# Minibinder against a DUF6876 domain-containing protein

The starting design is a helical minibinder of 63 residues that lays its second and third helices against a DUF6876 domain-containing protein from Acetobacter orientalis. All structures and effects on binding described here are computed predictions, and none has been measured.

Target sequence: MIKLNELAQYTGSEHFYLYNGNLVLTDGIRYLMDNGCAWLIDIIVSVRGLPAIQAEDFEAWTLTVDLETHTAKVIATDGDKGDGAVTLYRQNIEYTDCPVKELKLYVSREGHRKTIMLNSEY

Starting design: MKEIIEAFKRLKEKHPDKKYQKILSVYIEVLENLEKYMKDEDQIEVLENNMKRKLKKIEKLIQ

The predicted pose of the binder on its target:
């Protein structure tokens, strides 16, 4: 299970892990996958072929969890400031036992690959 | 890919635990996105294998 005090320690990444030929994961993302949130990375991977996502060099992903109902929403934007952010993808999550109210991830193009990271690792 | 999606849908319909029905809905949407948007076989294979393993794990919990 994710613990906020452990999550907060991921402020940069020492190691990088190849998921496939186009996608790289950080230490913080491995922590999420090892602690019950692999399904969130599965969602991010499942939409890599979306034209709107392929066009972006940067994606801001937010998971918002209702801890009382065990439901959540996932939203990806282009990260534009203020009122200019464009929604790239949205999904309602019917059930999650994720123990934190919010997770913020970035996906950023770095060379010919994109890296998924925690916002704190940017 | 269609066969895996149908297997997940059948398991959702018959699973006695509503929590797992809801979890299966999340994975069904993942697979439908993959079928619809992903063309690269290497990228499909990694996620598809992960989903097959999840299906088997959930099926065993019914027993």
């Amino acid at each position: 299970m994710i613990k906020l005090n452990e999550l907060a320690q991921y402020t940069g990444s020492e190691h990088f892990y190849l998921y496939n030929g186009n996608l790289v994961l950080t230490d913080g993302i491995r922590y999420l996958m090892d602690n019950g949130c692999a399904w969130l990375i599965d969602i991010i991977v499942s939409v890599r072929g979306l034209p709107a996502i392929q066009a972006e060099d940067f994606e801001a992903w937010t998971l918002t969890v209702d801890l009382e109902t065990h439901t959540a929403k996932v939203i990806a934007t282009d990260g534009d400031k203020g009122d200019g952010a464009v929604t790239l993808y949205r999904q309602n999550i019917e059930y999650t036992d994720c123990p934190v109210k919010e997770l913020k991830l970035y996906v950023s193009r770095e060379g010919h690959r994109k890296t998924i990271m925690l916002n704190s690792e940017y | 890919m269609k066969e895996i999606i149908e297997a997940f849908k059948r398991l959702k319909e018959k699973h006695p635990d509503k929590k797992y029905q809801k979890i299966l809905s999340v994975y069904i949407e993942v697979l439908e996105n993959l079928e619809k948007y992903m063309k690269d076989e290497d990228q499909i294979e990694v996620l598809e294998n992960n989903m097959k393993r999840k299906l088997k794990k959930i099926e065993k919990l019914i027993q």

Binder helix 2 runs from target Tyr95 across the target helix carrying Trp39, Asp42, Ile43 and Ser46, and ends near target Leu50. Binder helix 3 meets the same target helix and reaches target Tyr19 and Asn22. Each design is made from the current lead, initially the starting design, and compared with it. Substitutions always refer to the binder.

Design 1. Y37H+Q43F changes binder Tyr37, which rests on target Gly49 and Leu50, and Gln43 in helix 3, which touches target Asn22. Predicted binding is essentially unchanged, so the lead stays. Phe43 spreads over a patch including target Tyr19, Leu23 and Val45, while His37 loses target Gly49. A gain and a loss may be cancelling out.

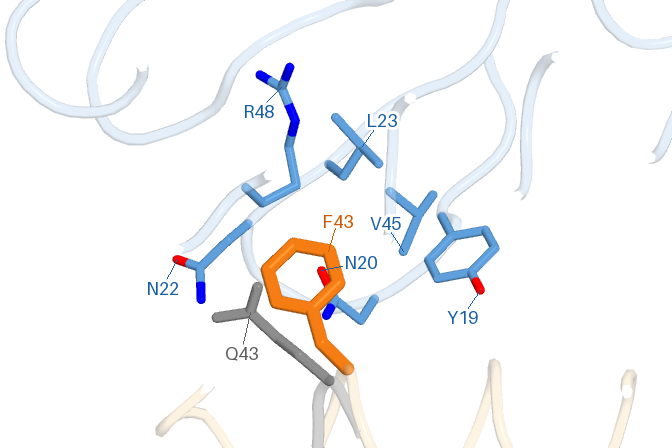
Q43F beside target Tyr19, Asn22, Leu23 and Val45, with the old side chain gray, the new one orange and target residues blue. In every panel, a dashed line is a polar contact in that particular model; the text counts only contacts that most of the models share.

Design 2. V26L+E29H+L34Y alters three helix 2 residues: Val26 touches target Ile93, Glu29 hydrogen-bonds to target Gln91, and Leu34 grazes target Ser46. The modelled interface deteriorates sharply. The binder can no longer be placed reliably, so there are no new contacts to show which substitution is responsible.

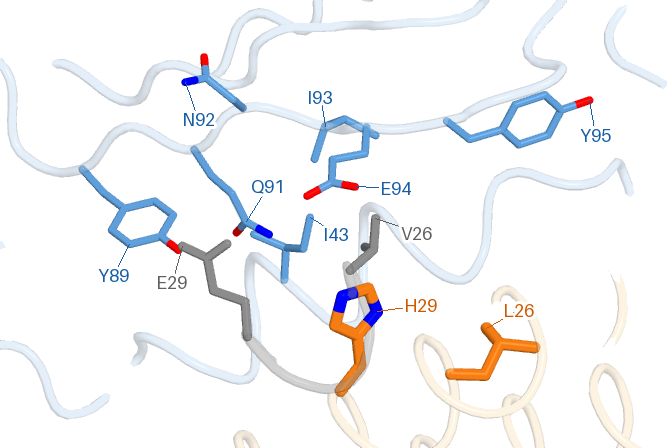
E29H and V26L, laid onto the lead's pose, near target Ile43, Gln91 and Ile93.

Design 3. L34A+M51E shortens binder Leu34, at the edge of target Ser46, and puts an acid in place of Met51, which lies against target Asp42. Predicted binding is weaker. Ala34 still only skims the serine, while Glu51 brings its negative charge close to the aspartate. Repulsion is a likely cause, though the loss of leucine may contribute.

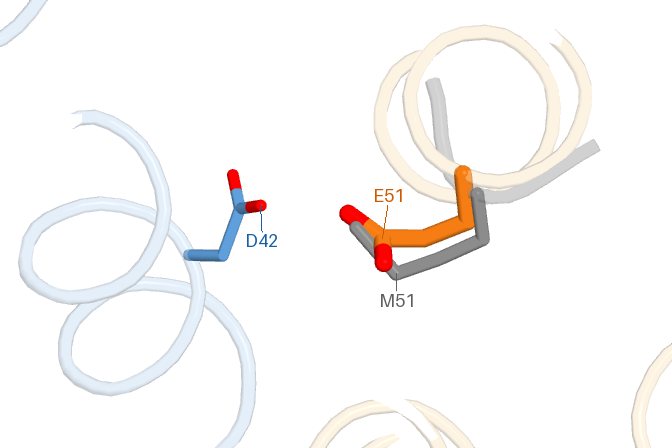
M51E next to target Asp42.

Design 4. V30T+N33L changes the middle of helix 2. Binder Val30 nestles among target Asp42, Ile43 and Ser46, and Asn33 hydrogen-bonds to target Ser46 and Tyr89. Predicted binding is far weaker, with no dependable pose. Leucine cannot make those hydrogen bonds and threonine adds a hydroxyl to a packed site, so either could be costly.

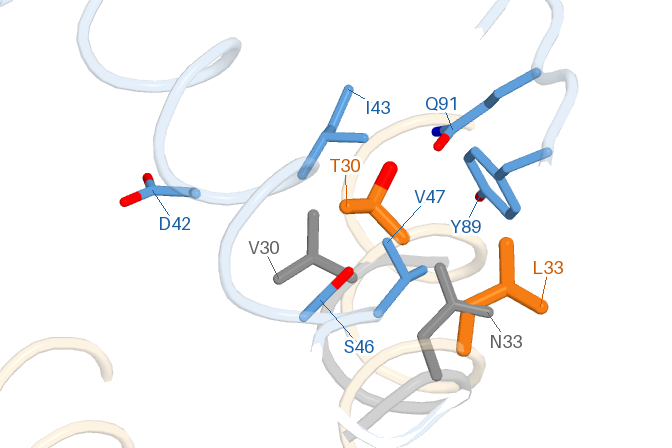
N33L and V30T, laid onto the lead's pose, near target Ile43, Ser46 and Tyr89.

Design 5. K22S+M38L+L47Q replaces binder Lys22, against target Glu94 and Tyr95; loop residue Met38, against target Arg48; and Leu47, against target Asp42, Val45 and Ser46. The modelled interface deteriorates and the binder shifts. Gln47 hydrogen-bonds to the backbone of target Val45, Leu38 moves to target Gly49 and Leu50, and Ser22 keeps only target Tyr95. Binder Val30 loses target Asp42 and Ser46, so the new polar contact probably fails to repay the disturbed packing.

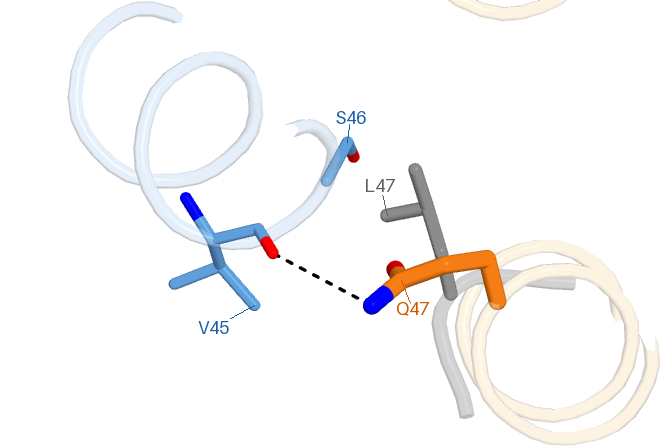
L47Q near target Val45 and Ser46, with the old binder laid onto the new pose.

Design 6. Y27N+V30M+K54L affects binder Tyr27, which leans on target Trp39; Val30, seated on the target helix; and Lys54, which forms a salt bridge with target Asp42. Predicted binding is much weaker, and the binder's placement becomes uncertain. Losing the salt bridge and forcing a longer side chain into the valine's space are both plausible causes.

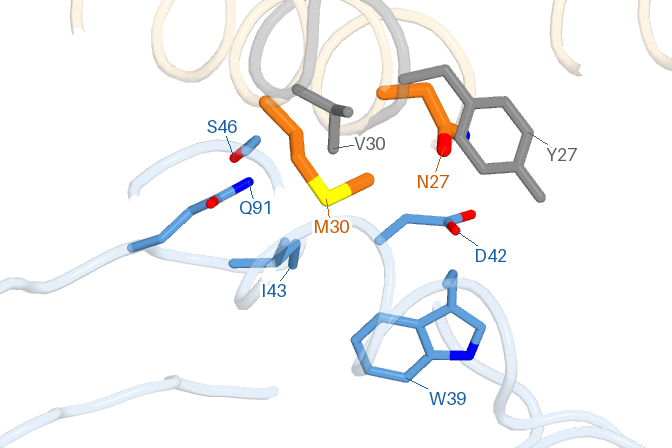
V30M and Y27N, laid onto the lead's pose, near target Trp39, Asp42 and Ile43.

Design 7. S25V+L34K changes two peripheral helix 2 residues, Ser25 brushing target Glu94 and Leu34 brushing target Ser46. The modelled interface deteriorates. Val25 makes fuller contact with the glutamate and Lys34 remains marginal, which does not explain the decline. Leucine at 34 may help to support the binder's own fold.

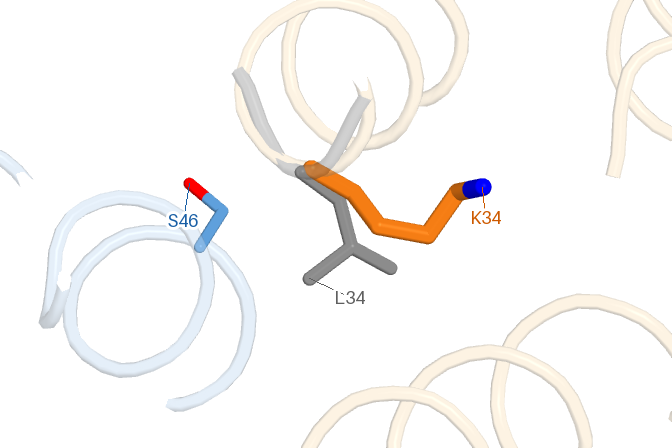
L34K beside target Ser46.

Design 8. Q43L+L47F makes helix 3 more hydrophobic where Gln43 meets target Asn22, and bulkier where Leu47 meets target Asp42, Val45 and Ser46. Predicted binding is far weaker. No trustworthy pose emerges, leaving it unclear whether this binder lacks room for the new side chains.

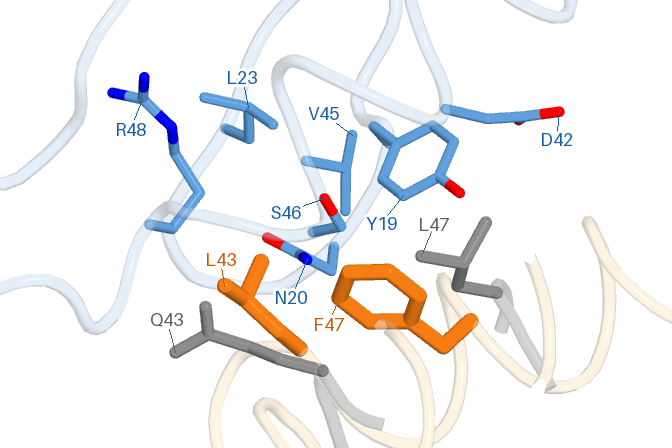
Q43L and L47F, laid onto the lead's pose, near target Tyr19, Asp42 and Val45.

Design 9. N33H+V46W puts rings in place of binder Asn33, the hydrogen-bond partner of target Ser46 and Tyr89, and Val46, which touches target Tyr19. The modelled interface deteriorates. In a shifted pose, His33 lies against target Leu50 and Tyr89 without either hydrogen bond, and Trp46 meets target Asn20 and Val45. Binder Val30 loses target Asp42 and Ile43, suggesting that the added bulk unseats helix 2.

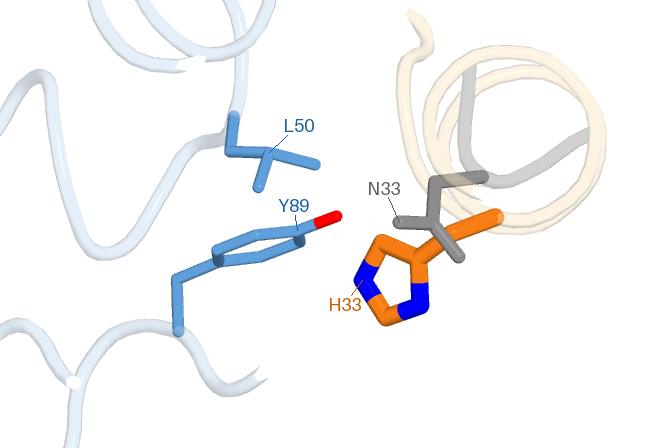
N33H near target Leu50 and Tyr89, with the old binder laid onto the new pose.

Design 10. V26L+E29K lengthens binder Val26, next to target Ile93, and reverses the charge of Glu29, which hydrogen-bonds to target Gln91. Predicted binding is stronger, and this becomes the current lead. Leu26 reaches target Trp39 and Ile43 as well as Ile93, while Lys29 only skims target Tyr89 and Gln91. Better hydrophobic filling probably outweighs the lost hydrogen bond, although lysine may also suit the acidic surroundings. The trouble in design 2 thus seems to involve His29 or Tyr34.

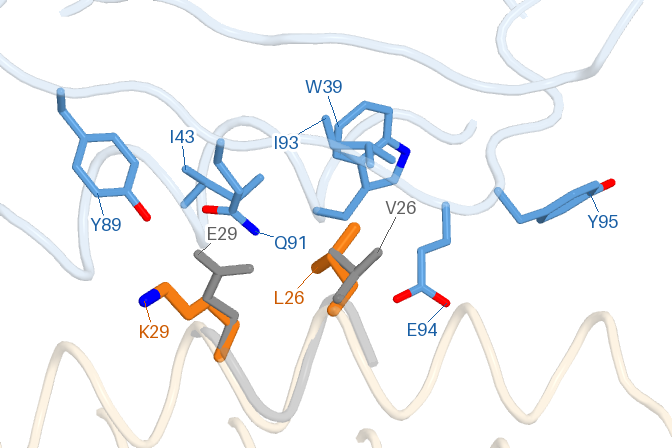
V26L and E29K among target Trp39, Ile43, Gln91 and Ile93.

Design 11. Y37H+L47F changes binder Tyr37, over target Gly49 and Leu50, and Leu47, which in this lead touches only target Val45. The modelled interface deteriorates. His37 retains both neighbours and Phe47 adds target Asp42, so the contacts offer no clear reason.

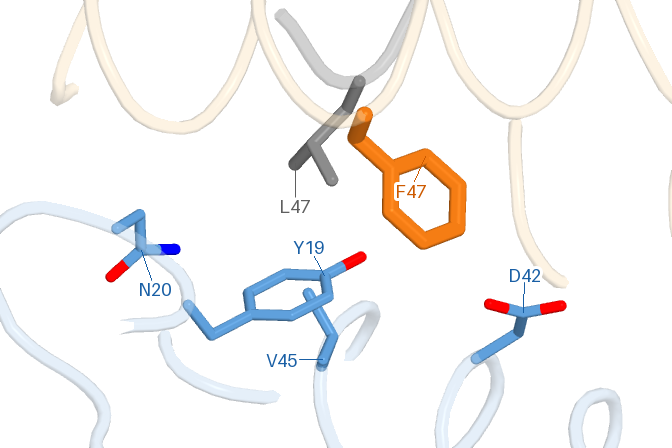
L47F near target Asp42 and Val45.

Design 12. K19R+K22I+M51L replaces binder Lys19, against target Tyr95; Lys22, against target Glu94 and Tyr95; and Met51, against target Asp42. Predicted binding is weaker. Arg19 and Ile22 keep the same partners, but Leu51 makes no lasting contact and binder Ile23 loses target Tyr95. Thinner packing may be responsible, as may the removal of a positive charge beside the glutamate.

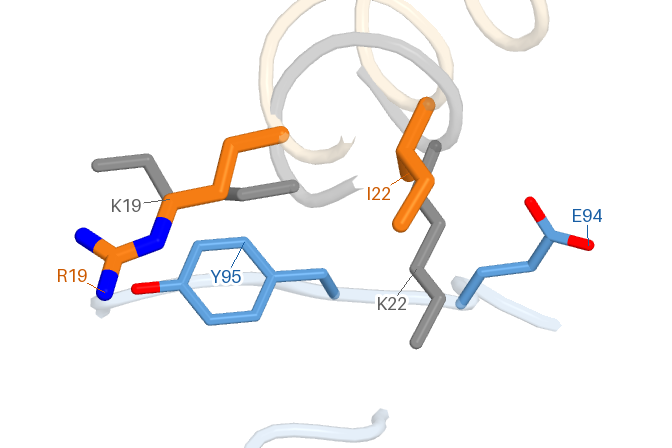
K22I and K19R beside target Glu94 and Tyr95.

Design 13. L34W+N50D enlarges binder Leu34, now resting on target Ser46, and gives a charge to Asn50, which grazes target Tyr19. The modelled interface deteriorates severely, leaving no reliable pose. Tryptophan may be too large, or the new acid may be unwelcome near target Asp42.

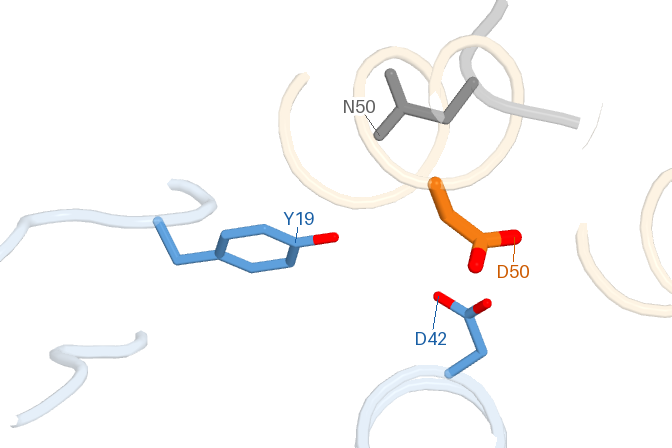
N50D, laid onto the lead's pose, near target Tyr19 and Asp42.

Design 14. S25E+Y27G changes binder Ser25, just within reach of target Glu94, and removes the side chain of Tyr27, which touches target Trp39 and now hydrogen-bonds to target Asp42. The modelled interface improves, and both substitutions enter the current lead. Neither new residue holds a contact with the target, though binder Lys29 settles against target Gln91. The contacts hardly explain the gain; removing the ring may relieve crowding, despite glycine's usual cost to a helix.

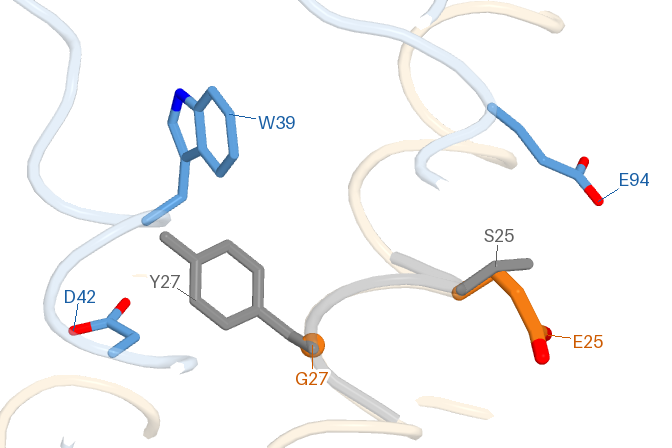
Y27G and S25E near target Trp39, Asp42 and Glu94.

Design 15. L34F+Y37H+Q43L replaces binder Leu34, at the margin of target Ser46; Tyr37, over target Gly49 and Leu50; and Gln43, now hydrogen-bonded to target Asn22. Predicted binding is much weaker. His37 keeps its partners, Phe34 extends to target Val45, and Leu43 covers target Tyr19, Asn20, Val45 and Arg48. Binder Leu47 loses target Val45 and Ser46, possibly because the new ring displaces it.

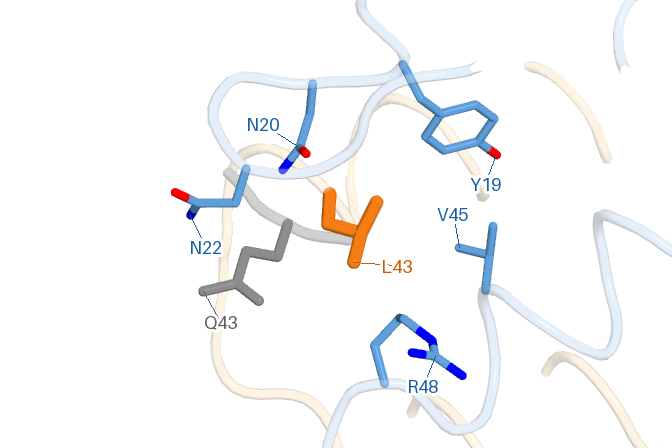
Q43L among target Tyr19, Asn20, Val45 and Arg48.

Design 16. E35A+Q43L+L47F changes binder Glu35, which has no regular target partner; Gln43, bonded to target Asn22; and Leu47, against target Asp42, Val45 and Ser46. Predicted binding is stronger, making this the current lead. Ala35 stays clear of the target, Leu43 covers target Tyr19, Asn20 and Val45, and Phe47 lies on target Asp42 and Val45. Binder Asp40 gains hydrogen bonds to target Asn20 and Asn22. The same helix 3 pair fared badly in design 8, so its value apparently depends on Ala35 or the earlier helix 2 substitutions. Gly27 may leave room for Phe47.

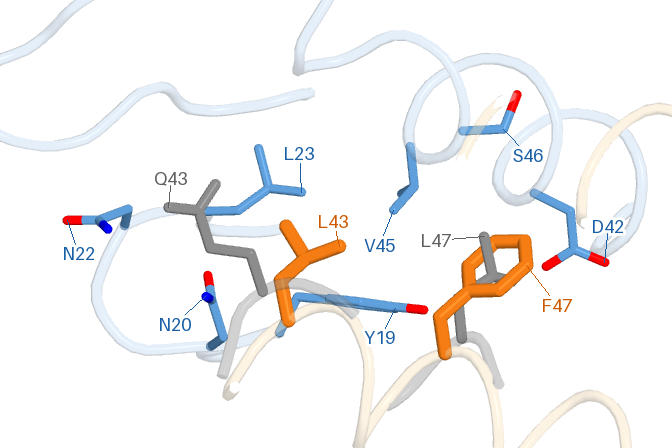
L47F and Q43L near target Tyr19, Asn20, Asp42 and Val45.

Design 17. G27Y+V30T restores tyrosine at binder Gly27, which makes no contact, and adds polarity at Val30, among target Asp42, Ile43 and Ser46. The modelled interface deteriorates. Tyr27 regains target Trp39, but Thr30 loses target Ile43 and binder Asn33 loses its hydrogen bond to target Ser46. Either substitution could be loosening the centre of the interface.

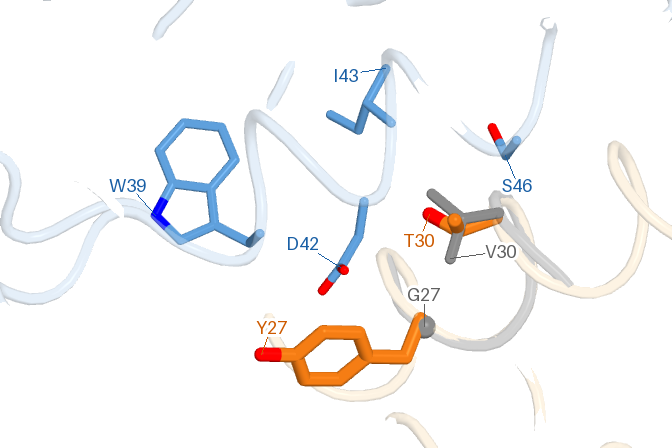
V30T and G27Y near target Trp39, Ile43 and Ser46.

Design 18. G27Y+L34F places rings at binder Gly27, clear of the target, and Leu34, against target Ser46. Predicted binding is weaker. Tyr27 touches target Trp39 and hydrogen-bonds to target Asp42, and Phe34 reaches target Val45. However, binder Asn33 comes away from target Ser46 and Val47, suggesting that the extra bulk levers helix 2 out of place.

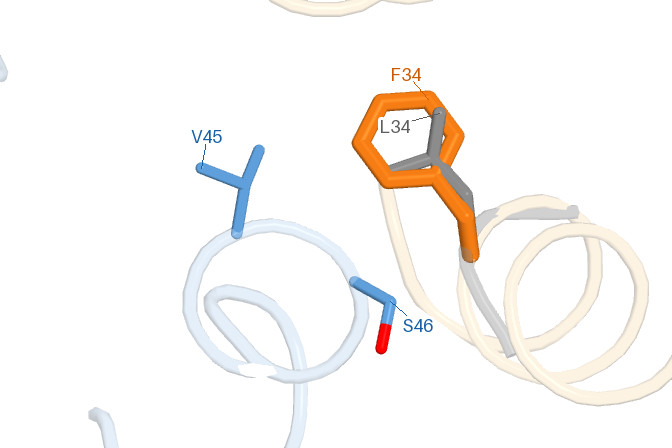
L34F beside target Val45 and Ser46.

The best overall is design 16, which carries S25E+V26L+Y27G+E29K+E35A+Q43L+L47F. Its interface is confidently modelled, and its predicted binding is far stronger than that of the starting design.

Final sequence: MKEIIEAFKRLKEKHPDKKYQKILELGIKVLENLAKYMKDEDLIEVFENNMKRKLKKIEKLIQ

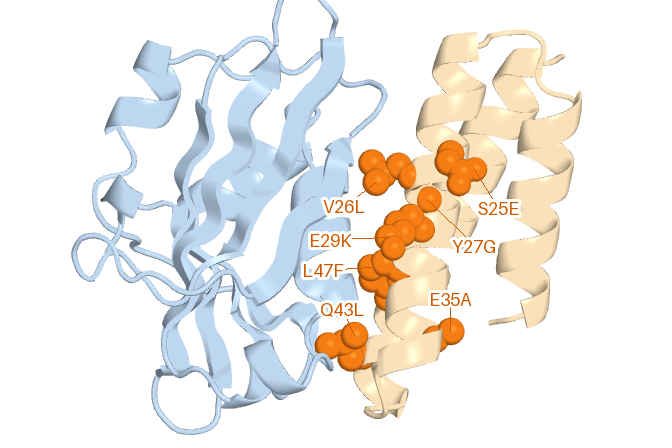
The final complex, with the target pale blue, the binder pale orange and side chains that differ from the start shown as orange spheres.

The predictions favor a close hydrophobic fit along the target's central helix, although no substitution was tried alone. Binder Leu26 covers target Trp39 and Ile43, compact Val30 sits among target Asp42, Ile43 and Ser46, and Leu43 and Phe47 share target Val45. That last pair is favored only in the remodelled binder, with Gly27 and Ala35 present. At the edges, binder Lys19, Lys22 and Ile23 meet target Tyr95, and Tyr37 covers target Gly49 and Leu50.

The favored polar contacts join binder Asn33 to target Ser46 and Tyr89, binder Asp40 to target Asn20 and Asn22, binder Asn50 to target Tyr19, and binder Lys54 to target Asp42. The modelled results argue against acids near target Asp42, against restoring tyrosine at binder position 27, and against replacing binder Val30, Asn33 or Leu34. Added bulk appears useful only where these central contacts survive.